# Side-chain swaps in a nanobody against Rothia MazG

The target is the NTP pyrophosphohydrolase MazG putative catalytic core domain-containing protein from Rothia.

Target sequence: MLKNDDYVYDMRDDDYYPPHLVQKVADELRKFDELLEAGERDPQKIQARADEVTKNINTLADEFDEEDSEIETVARESIAETFYLILKEYGLEEDFDIEELIAERDW

Starting nanobody, numbered sequentially along the chain: QLQLVESGGGLVQAGGSLRLSCTASGSAYRMGWFRQGPGKEREFVASIRVDIGLPYYVDSVKGRFTISRDNAKNTLYLQMNSLKSEDTAVYYCAARASRRTIHYDHWGKGTRVTVSS

The predicted pose of the binder on its target:
């Protein structure tokens, strides 16, 4: 599994993002990492977990807005990159297209 | 200072294709394309993390645009297929010079793309 600070790394050293909201995004991404750590390899189940995590991050975007922040370009890039890094840890990075994996995003 | 020079803009018919190029004078952590249409704010189009080649696209261009890089030439490309009139814009190459630079801090002068019906 990734270290806690490696989930959405580019968001963690930027005062623009409230740290507690960054950690909520990281906690959702960790649910994806945990599924793969547990040994799940069915592509449909992996996609379903990615959809769940992505939809939960969609709902967090409103909380960022309420605290004068936004899931903008740098945050979006960092979230997509974290999905890629999780897959790479288990050798799955060539089995999934990141754009398809996170297709449920509204960010 | 990192210099970015775009080329490849022009006039193209809807449904057509065009390839933009951006030559960089040095290394970057991330490179990307932004665009500004008439009367609109500049918007993100696509980016690539240079060291691992991981692309990211805005939703409106997925499946139509492909970002890529030639490391030997230090050149970023944007292959634009199935062009629509709403893709008409000045396209800017941009870079984050290092991981410690959290914003795109280097910009080219832009290249104009006009999509006619």
């Amino acid at each position: 599994m990734l270290k806690n600070d490696d989930y959405v790394y580019d968001m963690r050293d930027d005062d623009y993002y409230p740290p507690h909201l960054v950690q909520k995004v990281a906690d959702e991404l960790r649910k994806f990492d945990e599924l793969l750590e547990a040994g799940e390899r069915d592509p449909q189940k992996i996609q379903a977990r990615a959809d769940e995590v992505t939809k939960n991050i969609n709902t967090l975007a409103d909380e960022f807005d309420e605290e004068d922040s936004e899931i903008e370009t740098v945050a979006r890039e960092s979230i997509a990159e974290t999905f890629y890094l999780i897959l790479k840890e288990y050798g799955l990075e060539e089995d999934f297209d990141i754009e398809e994996l996170i297709a449920e995003r509204d960010w | 200072q990192l210099q970015l020079v775009e080329s490849g803009g022009g006039l193209v018919q809807a449904g057509g294709s065009l390839r933009l190029s951006c030559t960089a004078s040095g290394s970057a952590y991330r490179m990307g394309w932004f665009r500004q249409g008439p009367g609109k704010e500049r918007e993100f189009v696509a980016s690539i993390r240079v060291d691992i080649g991981l692309p990211y696209y805005v939703d409106s261009v997925k499946g139509r645009f492909t970002i890529s890089r030639d490391n030997a030439k230090n050149t970023l490309y944007l292959q634009m297929n199935s062009l629509k009139s709403e893709d008409t814009a000045v396209y800017y190459c941009a870079a984050r010079a290092s991981r410690r630079t959290i914003h795109y801090d280097h910009w080219g002068k832009g290249t104009r793309v006009t999509v006619s019906s």

Every structure and every effect on binding here is a computational prediction, not a measurement.

## Arg30→Asn

Swapping the nanobody's Arg30 for asparagine is predicted to be strongly deleterious. Arginine forms salt bridges with Glu77 and Glu81 on a target helix, whereas the mutant cannot be placed reliably. A short, neutral amide probably cannot replace a long cation beside these acids. The starting design remains the incumbent, the best so far.

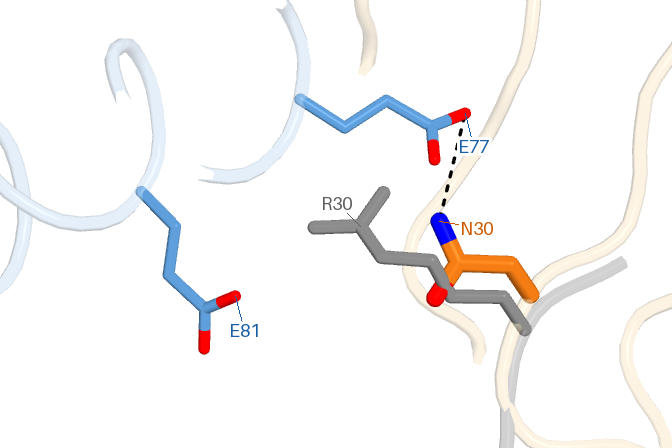
Arg30→Asn near target Glu77 and Glu81, with the old side chain gray, the new one orange and target residues blue. Here and below, any dashes link polar atoms that lie close in one sampled model; some don't hold up in repeat predictions, and the text doesn't count them.

## Ile102→Val

The Ile102→Val mutant comes out about level in the prediction. Either side chain rests against Asp14 in a target loop, so isoleucine's extra carbon seems to add little. The incumbent keeps Ile102.

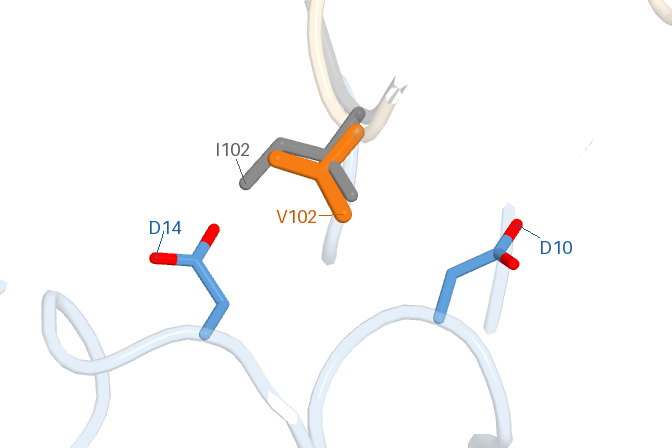
Ile102→Val beside target Asp10 and Asp14.

## Arg30→Thr

With Arg30→Thr, predicted affinity decreases sharply, and the swap is dropped. The arrangement that paired arginine with target Glu77 and Glu81 gives way to an uncertain one. Threonine, like asparagine, can hydrogen bond but lacks the charge and reach this site appears to favor.

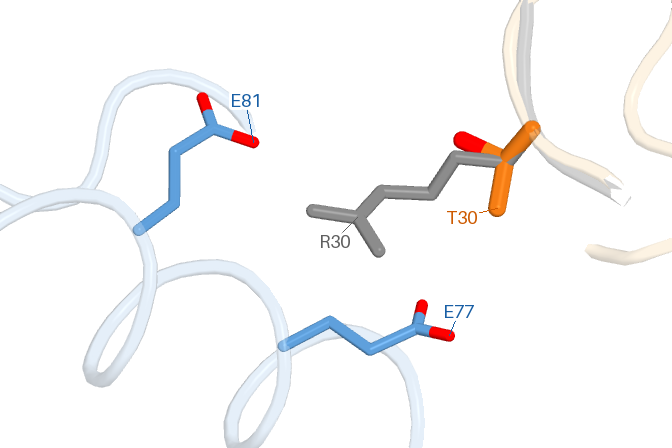
Arg30→Thr laid onto the earlier design's pose, with target Glu77 and Glu81.

## Ser47→Tyr

Ser47→Tyr makes the nanobody far less likely to bind, by the model. Serine hydrogen bonds to target Glu77, and with tyrosine no dependable binding mode emerges. Both carry a hydroxyl, but the large ring may not fit where serine does. Ser47 stays.

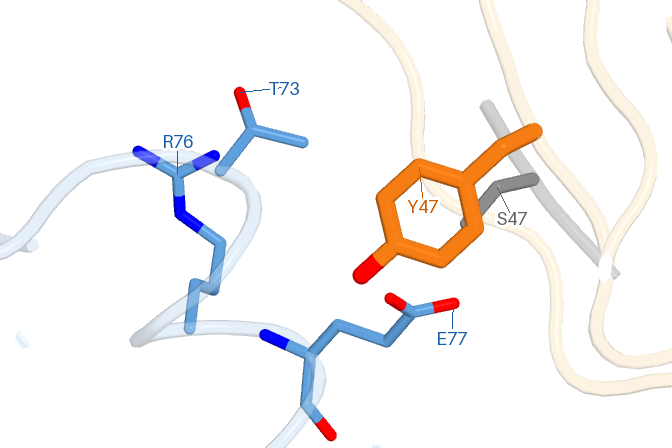
Ser47→Tyr with target Thr73, Arg76 and Glu77.

## Leu54→Phe

The modelled interaction gets stronger with Leu54→Phe. Leucine lies against target Glu81 and Tyr84; phenylalanine keeps those neighbors and also reaches Ala80 and Ile98. Its broad ring plausibly fills this largely nonpolar, helical patch better.

Nearby contacts shift too: binder Arg30 gains a salt bridge to target Asp10, and binder Lys62 to target Asp97, while the binder's Tyr56 and Tyr57 trade or lose some packing. This mutant becomes the incumbent.

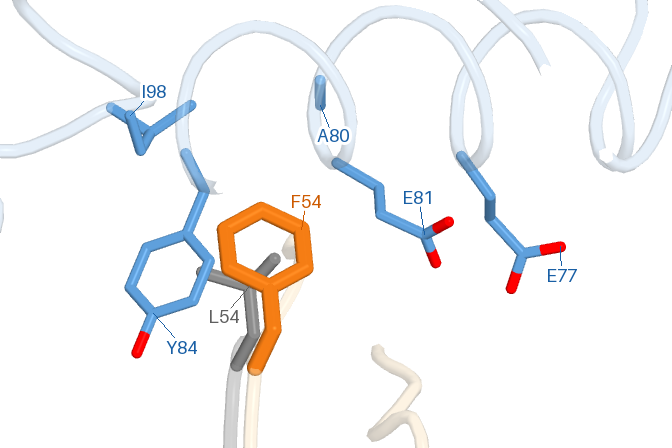
Leu54→Phe among target Glu77, Ala80, Glu81, Tyr84 and Ile98.

## Arg49→Thr

Arg49→Thr comes out behind in the prediction. Arginine lies along target Glu81 and pairs with its charge, while threonine offers only a hydrogen bond. Binder Arg30 also loses its salt bridges to target Asp10 and Glu81, though it gains one to Glu77. Poorer charge pairing around Glu81 is a likely cause, and Arg49 is retained.

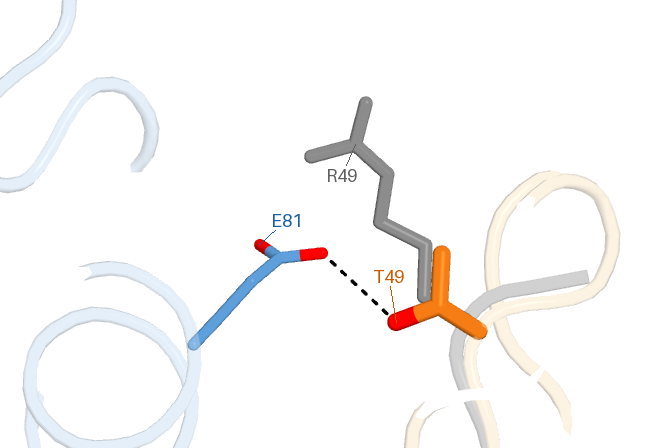
Arg49→Thr next to target Glu81.

## Tyr104→Arg

Replacing Tyr104 with arginine is predicted to be neutral. Tyrosine presses against target Glu77 and hydrogen bonds to it; arginine forms a salt bridge instead. The trade seems even, so extra positive charge is not automatically useful on an acidic surface. The incumbent is unchanged.

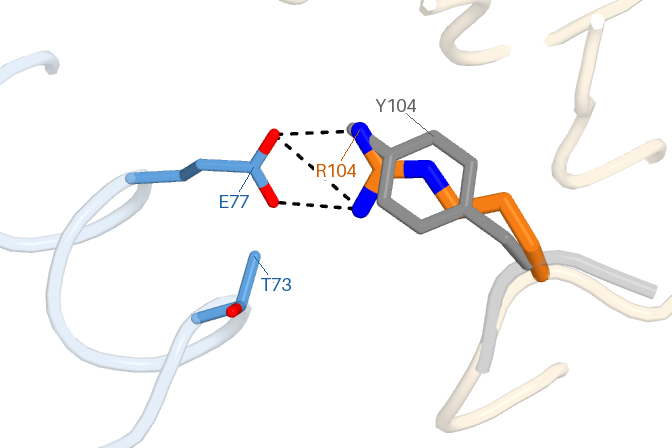
Tyr104→Arg with target Thr73 and Glu77.

## Arg30→Ile and Ile102→Leu

Predicted affinity decreases when Arg30→Ile and Ile102→Leu are combined, and neither is kept. In the incumbent, Arg30 bridges to target Asp10 and Glu81 and leans on Glu77; isoleucine merely grazes Glu77. Leu102 preserves the contact with target Asp14. The lost salt bridges are the likelier cause, although this mutant does not separate the swaps.

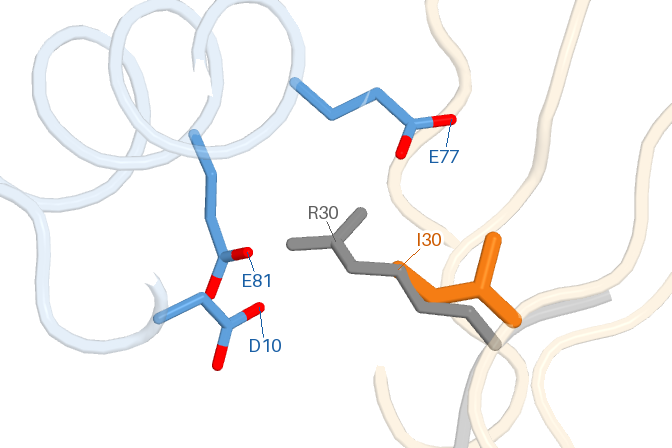
Arg30→Ile near target Asp10, Glu77 and Glu81.

## Arg49→Asn and Phe54→Ile

Together, Arg49→Asn and Phe54→Ile make the modelled interaction much weaker. They remove the cation paired with target Glu81 and the ring that spans target Ala80, Glu81, Tyr84 and Ile98. The mutant's placement is too uncertain to read new contacts from, and neither swap can be blamed alone. Both are discarded.

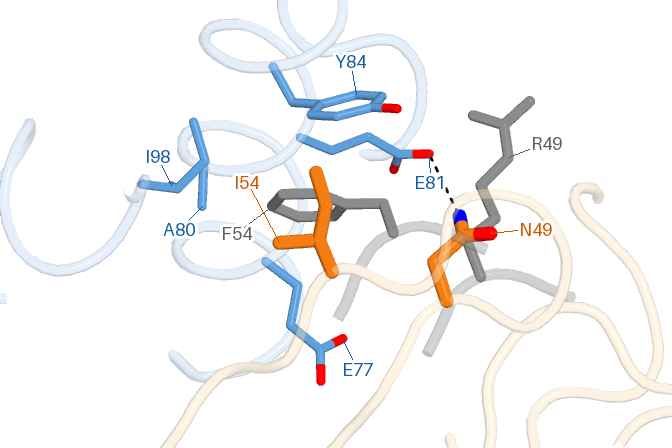
Arg49→Asn and Phe54→Ile with target Glu77, Ala80, Glu81, Tyr84 and Ile98.

## Arg49→Leu and Phe54→Leu

The mutant carrying Arg49→Leu and Phe54→Leu is less likely to bind, by the model. Leu49 still touches target Glu81 but cannot pair with its charge. Leu54 meets target Tyr84 and Ile98 while letting go of Ala80 and Glu81, and the binder's Tyr29 and Arg30 lose their hold on target Asp10. Given the earlier single swaps, both changes may contribute. The incumbent stands.

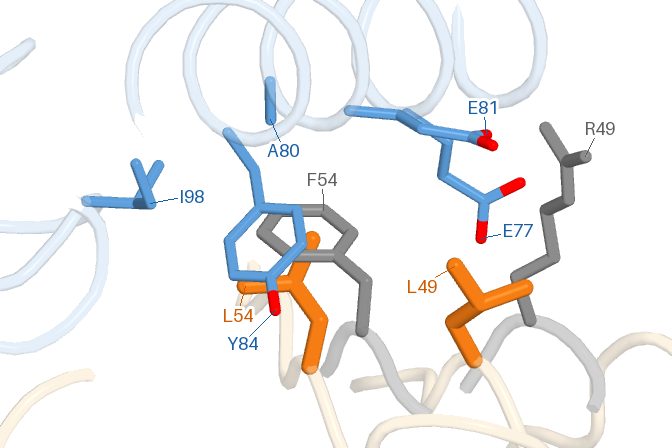
Arg49→Leu and Phe54→Leu beside target Glu77, Ala80, Glu81, Tyr84 and Ile98.

## Pro55→Lys

Pro55→Lys is predicted to be beneficial and is carried forward. Proline and lysine each only brush target Glu99, and binder Arg99 loses a hydrogen bond to target Tyr9, so the contacts do not explain the gain. Longer-range attraction to the acidic surface or a freer backbone might be responsible.

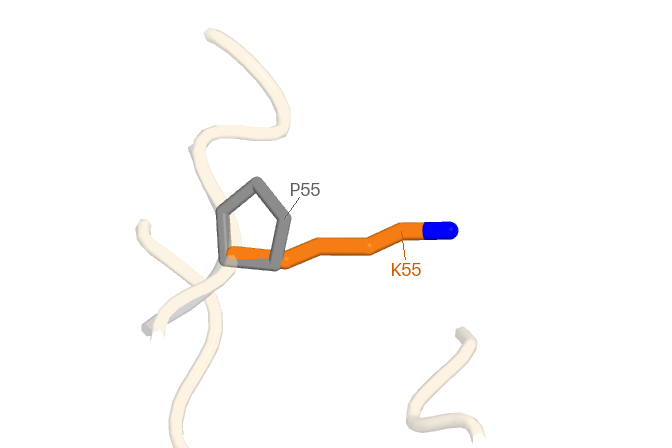
Pro55→Lys, with no target residue close enough to be drawn.

## Arg30→Lys

The modelled interaction weakens with Arg30→Lys. Lysine keeps the salt bridges to target Asp10 and Glu81 but no longer rests on Glu77. Hydrogen bonds from binder Tyr29 to target Asp10 and from binder Tyr56 to target Arg105 also disappear. Charge alone seems insufficient here, and arginine's flat, broad guanidinium group may fit better among the acids. Arg30 stays.

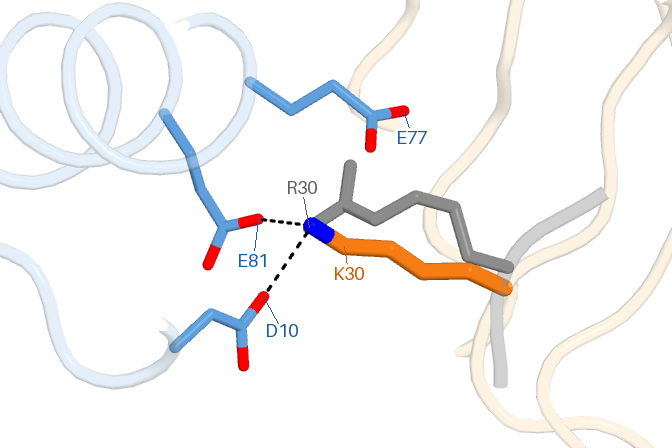
Arg30→Lys among target Asp10, Glu77 and Glu81.

## Thr101→Ala and His103→Arg

Paired, Thr101→Ala and His103→Arg come out ahead in the prediction, and both join the incumbent. Neither residue at position 101 makes lasting contact with the target. His103 only skims target Val74, whereas arginine reaches Glu72 in a target loop and forms a salt bridge. That pairing is a plausible source of the gain, but neither swap is tested alone.

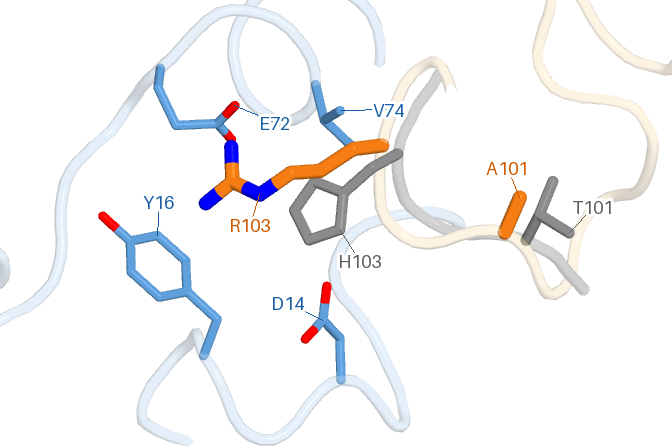
Thr101→Ala and His103→Arg with target Asp14, Tyr16, Glu72 and Val74.

## Ala28→Thr

Ala28→Thr leaves predicted affinity essentially unchanged. Neither side chain engages the target consistently, which probably explains why the added bulk and hydroxyl matter little. The incumbent keeps alanine.

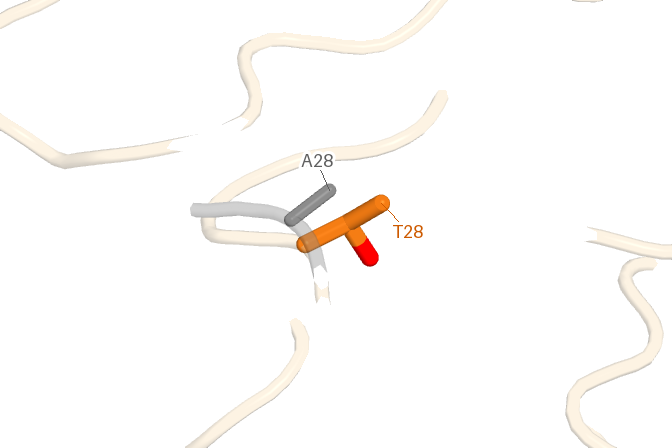
Ala28→Thr, with no target residue near enough to appear.

## Ile102→Pro

Predicted affinity increases with Ile102→Pro, making this mutant the incumbent. Isoleucine sits against target Asp14, while proline makes only glancing contact with Asp14 and Val74. Elsewhere, binder Phe44 settles against target Glu77. The lighter local contact does not account for the gain; proline may instead stiffen the binder's loop in a favorable shape.

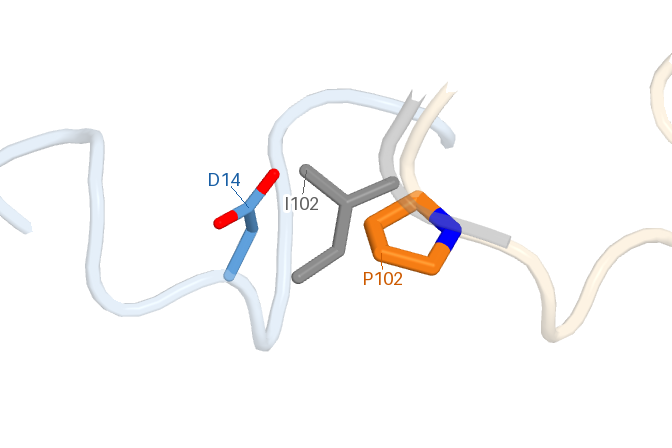
Ile102→Pro beside target Asp14.

## Phe54→Met

Phe54→Met is predicted to be deleterious, so phenylalanine remains. Methionine reaches the same target residues: Ala80, Glu81, Tyr84 and Ile98. However, binder Phe44 parts from target Glu77 and binder Lys62 loses a salt bridge to target Glu99, even as binder Arg30 gains one to Glu77. A rigid ring may seat the interface better than a flexible chain, which also fits its advantage over leucine.

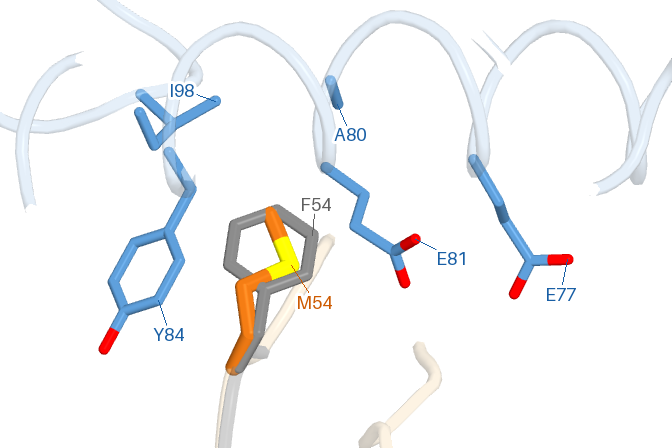
Phe54→Met among target Glu77, Ala80, Glu81, Tyr84 and Ile98.

## The final design

The best design overall carries Leu54→Phe, Pro55→Lys, Thr101→Ala, Ile102→Pro and His103→Arg. It comes out far ahead of the starting nanobody in the prediction, with a confidently modelled interface.

Final sequence: QLQLVESGGGLVQAGGSLRLSCTASGSAYRMGWFRQGPGKEREFVASIRVDIGFKYYVDSVKGRFTISRDNAKNTLYLQMNSLKSEDTAVYYCAARASRRAPRYDHWGKGTRVTVSS

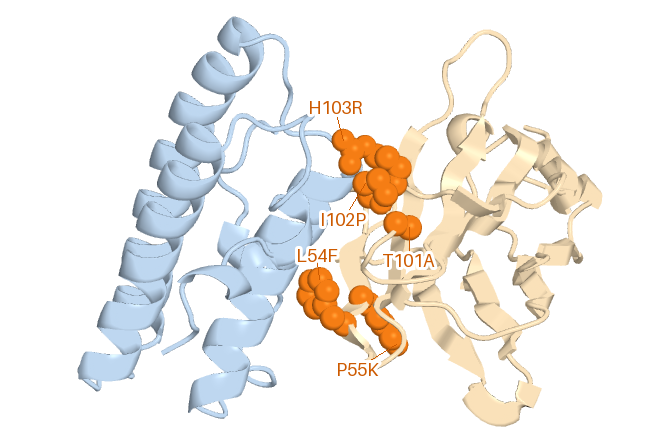
The whole final complex, with the target pale blue, the binder pale orange and side chains that differ from the start as orange spheres.

## What this target wants from a binder

The predictions favor long, positively charged side chains placed against particular target acids. Binder Arg30 spans target Asp10, Glu77 and Glu81, and even lysine falls short there. Binder Arg49 also pairs with Glu81. Arginine at binder position 103, favored together with Ala101, pairs with target Glu72 when introduced and with Asp14 in the final model. Further salt bridges, untested by swaps, link binder Arg96 to target Asp10, binder Lys62 to target Asp97 and Glu99, and binder Asp59 to target Arg105.

Against the target's Ala80, Tyr84 and Ile98, the predictions prefer phenylalanine at binder position 54, flanked by Ile52 and Tyr56. Target Glu77 accepts hydrogen bonds from the binder's small Ser47 and from Tyr104, where arginine does about as well. At the edge of the interface, the binder's Lys55 and Pro102 are favored despite little direct contact.

By the model, the changes to avoid are replacing the binder's Arg30 or Arg49, putting a bulky ring at position 47, and giving up the aromatic ring at position 54.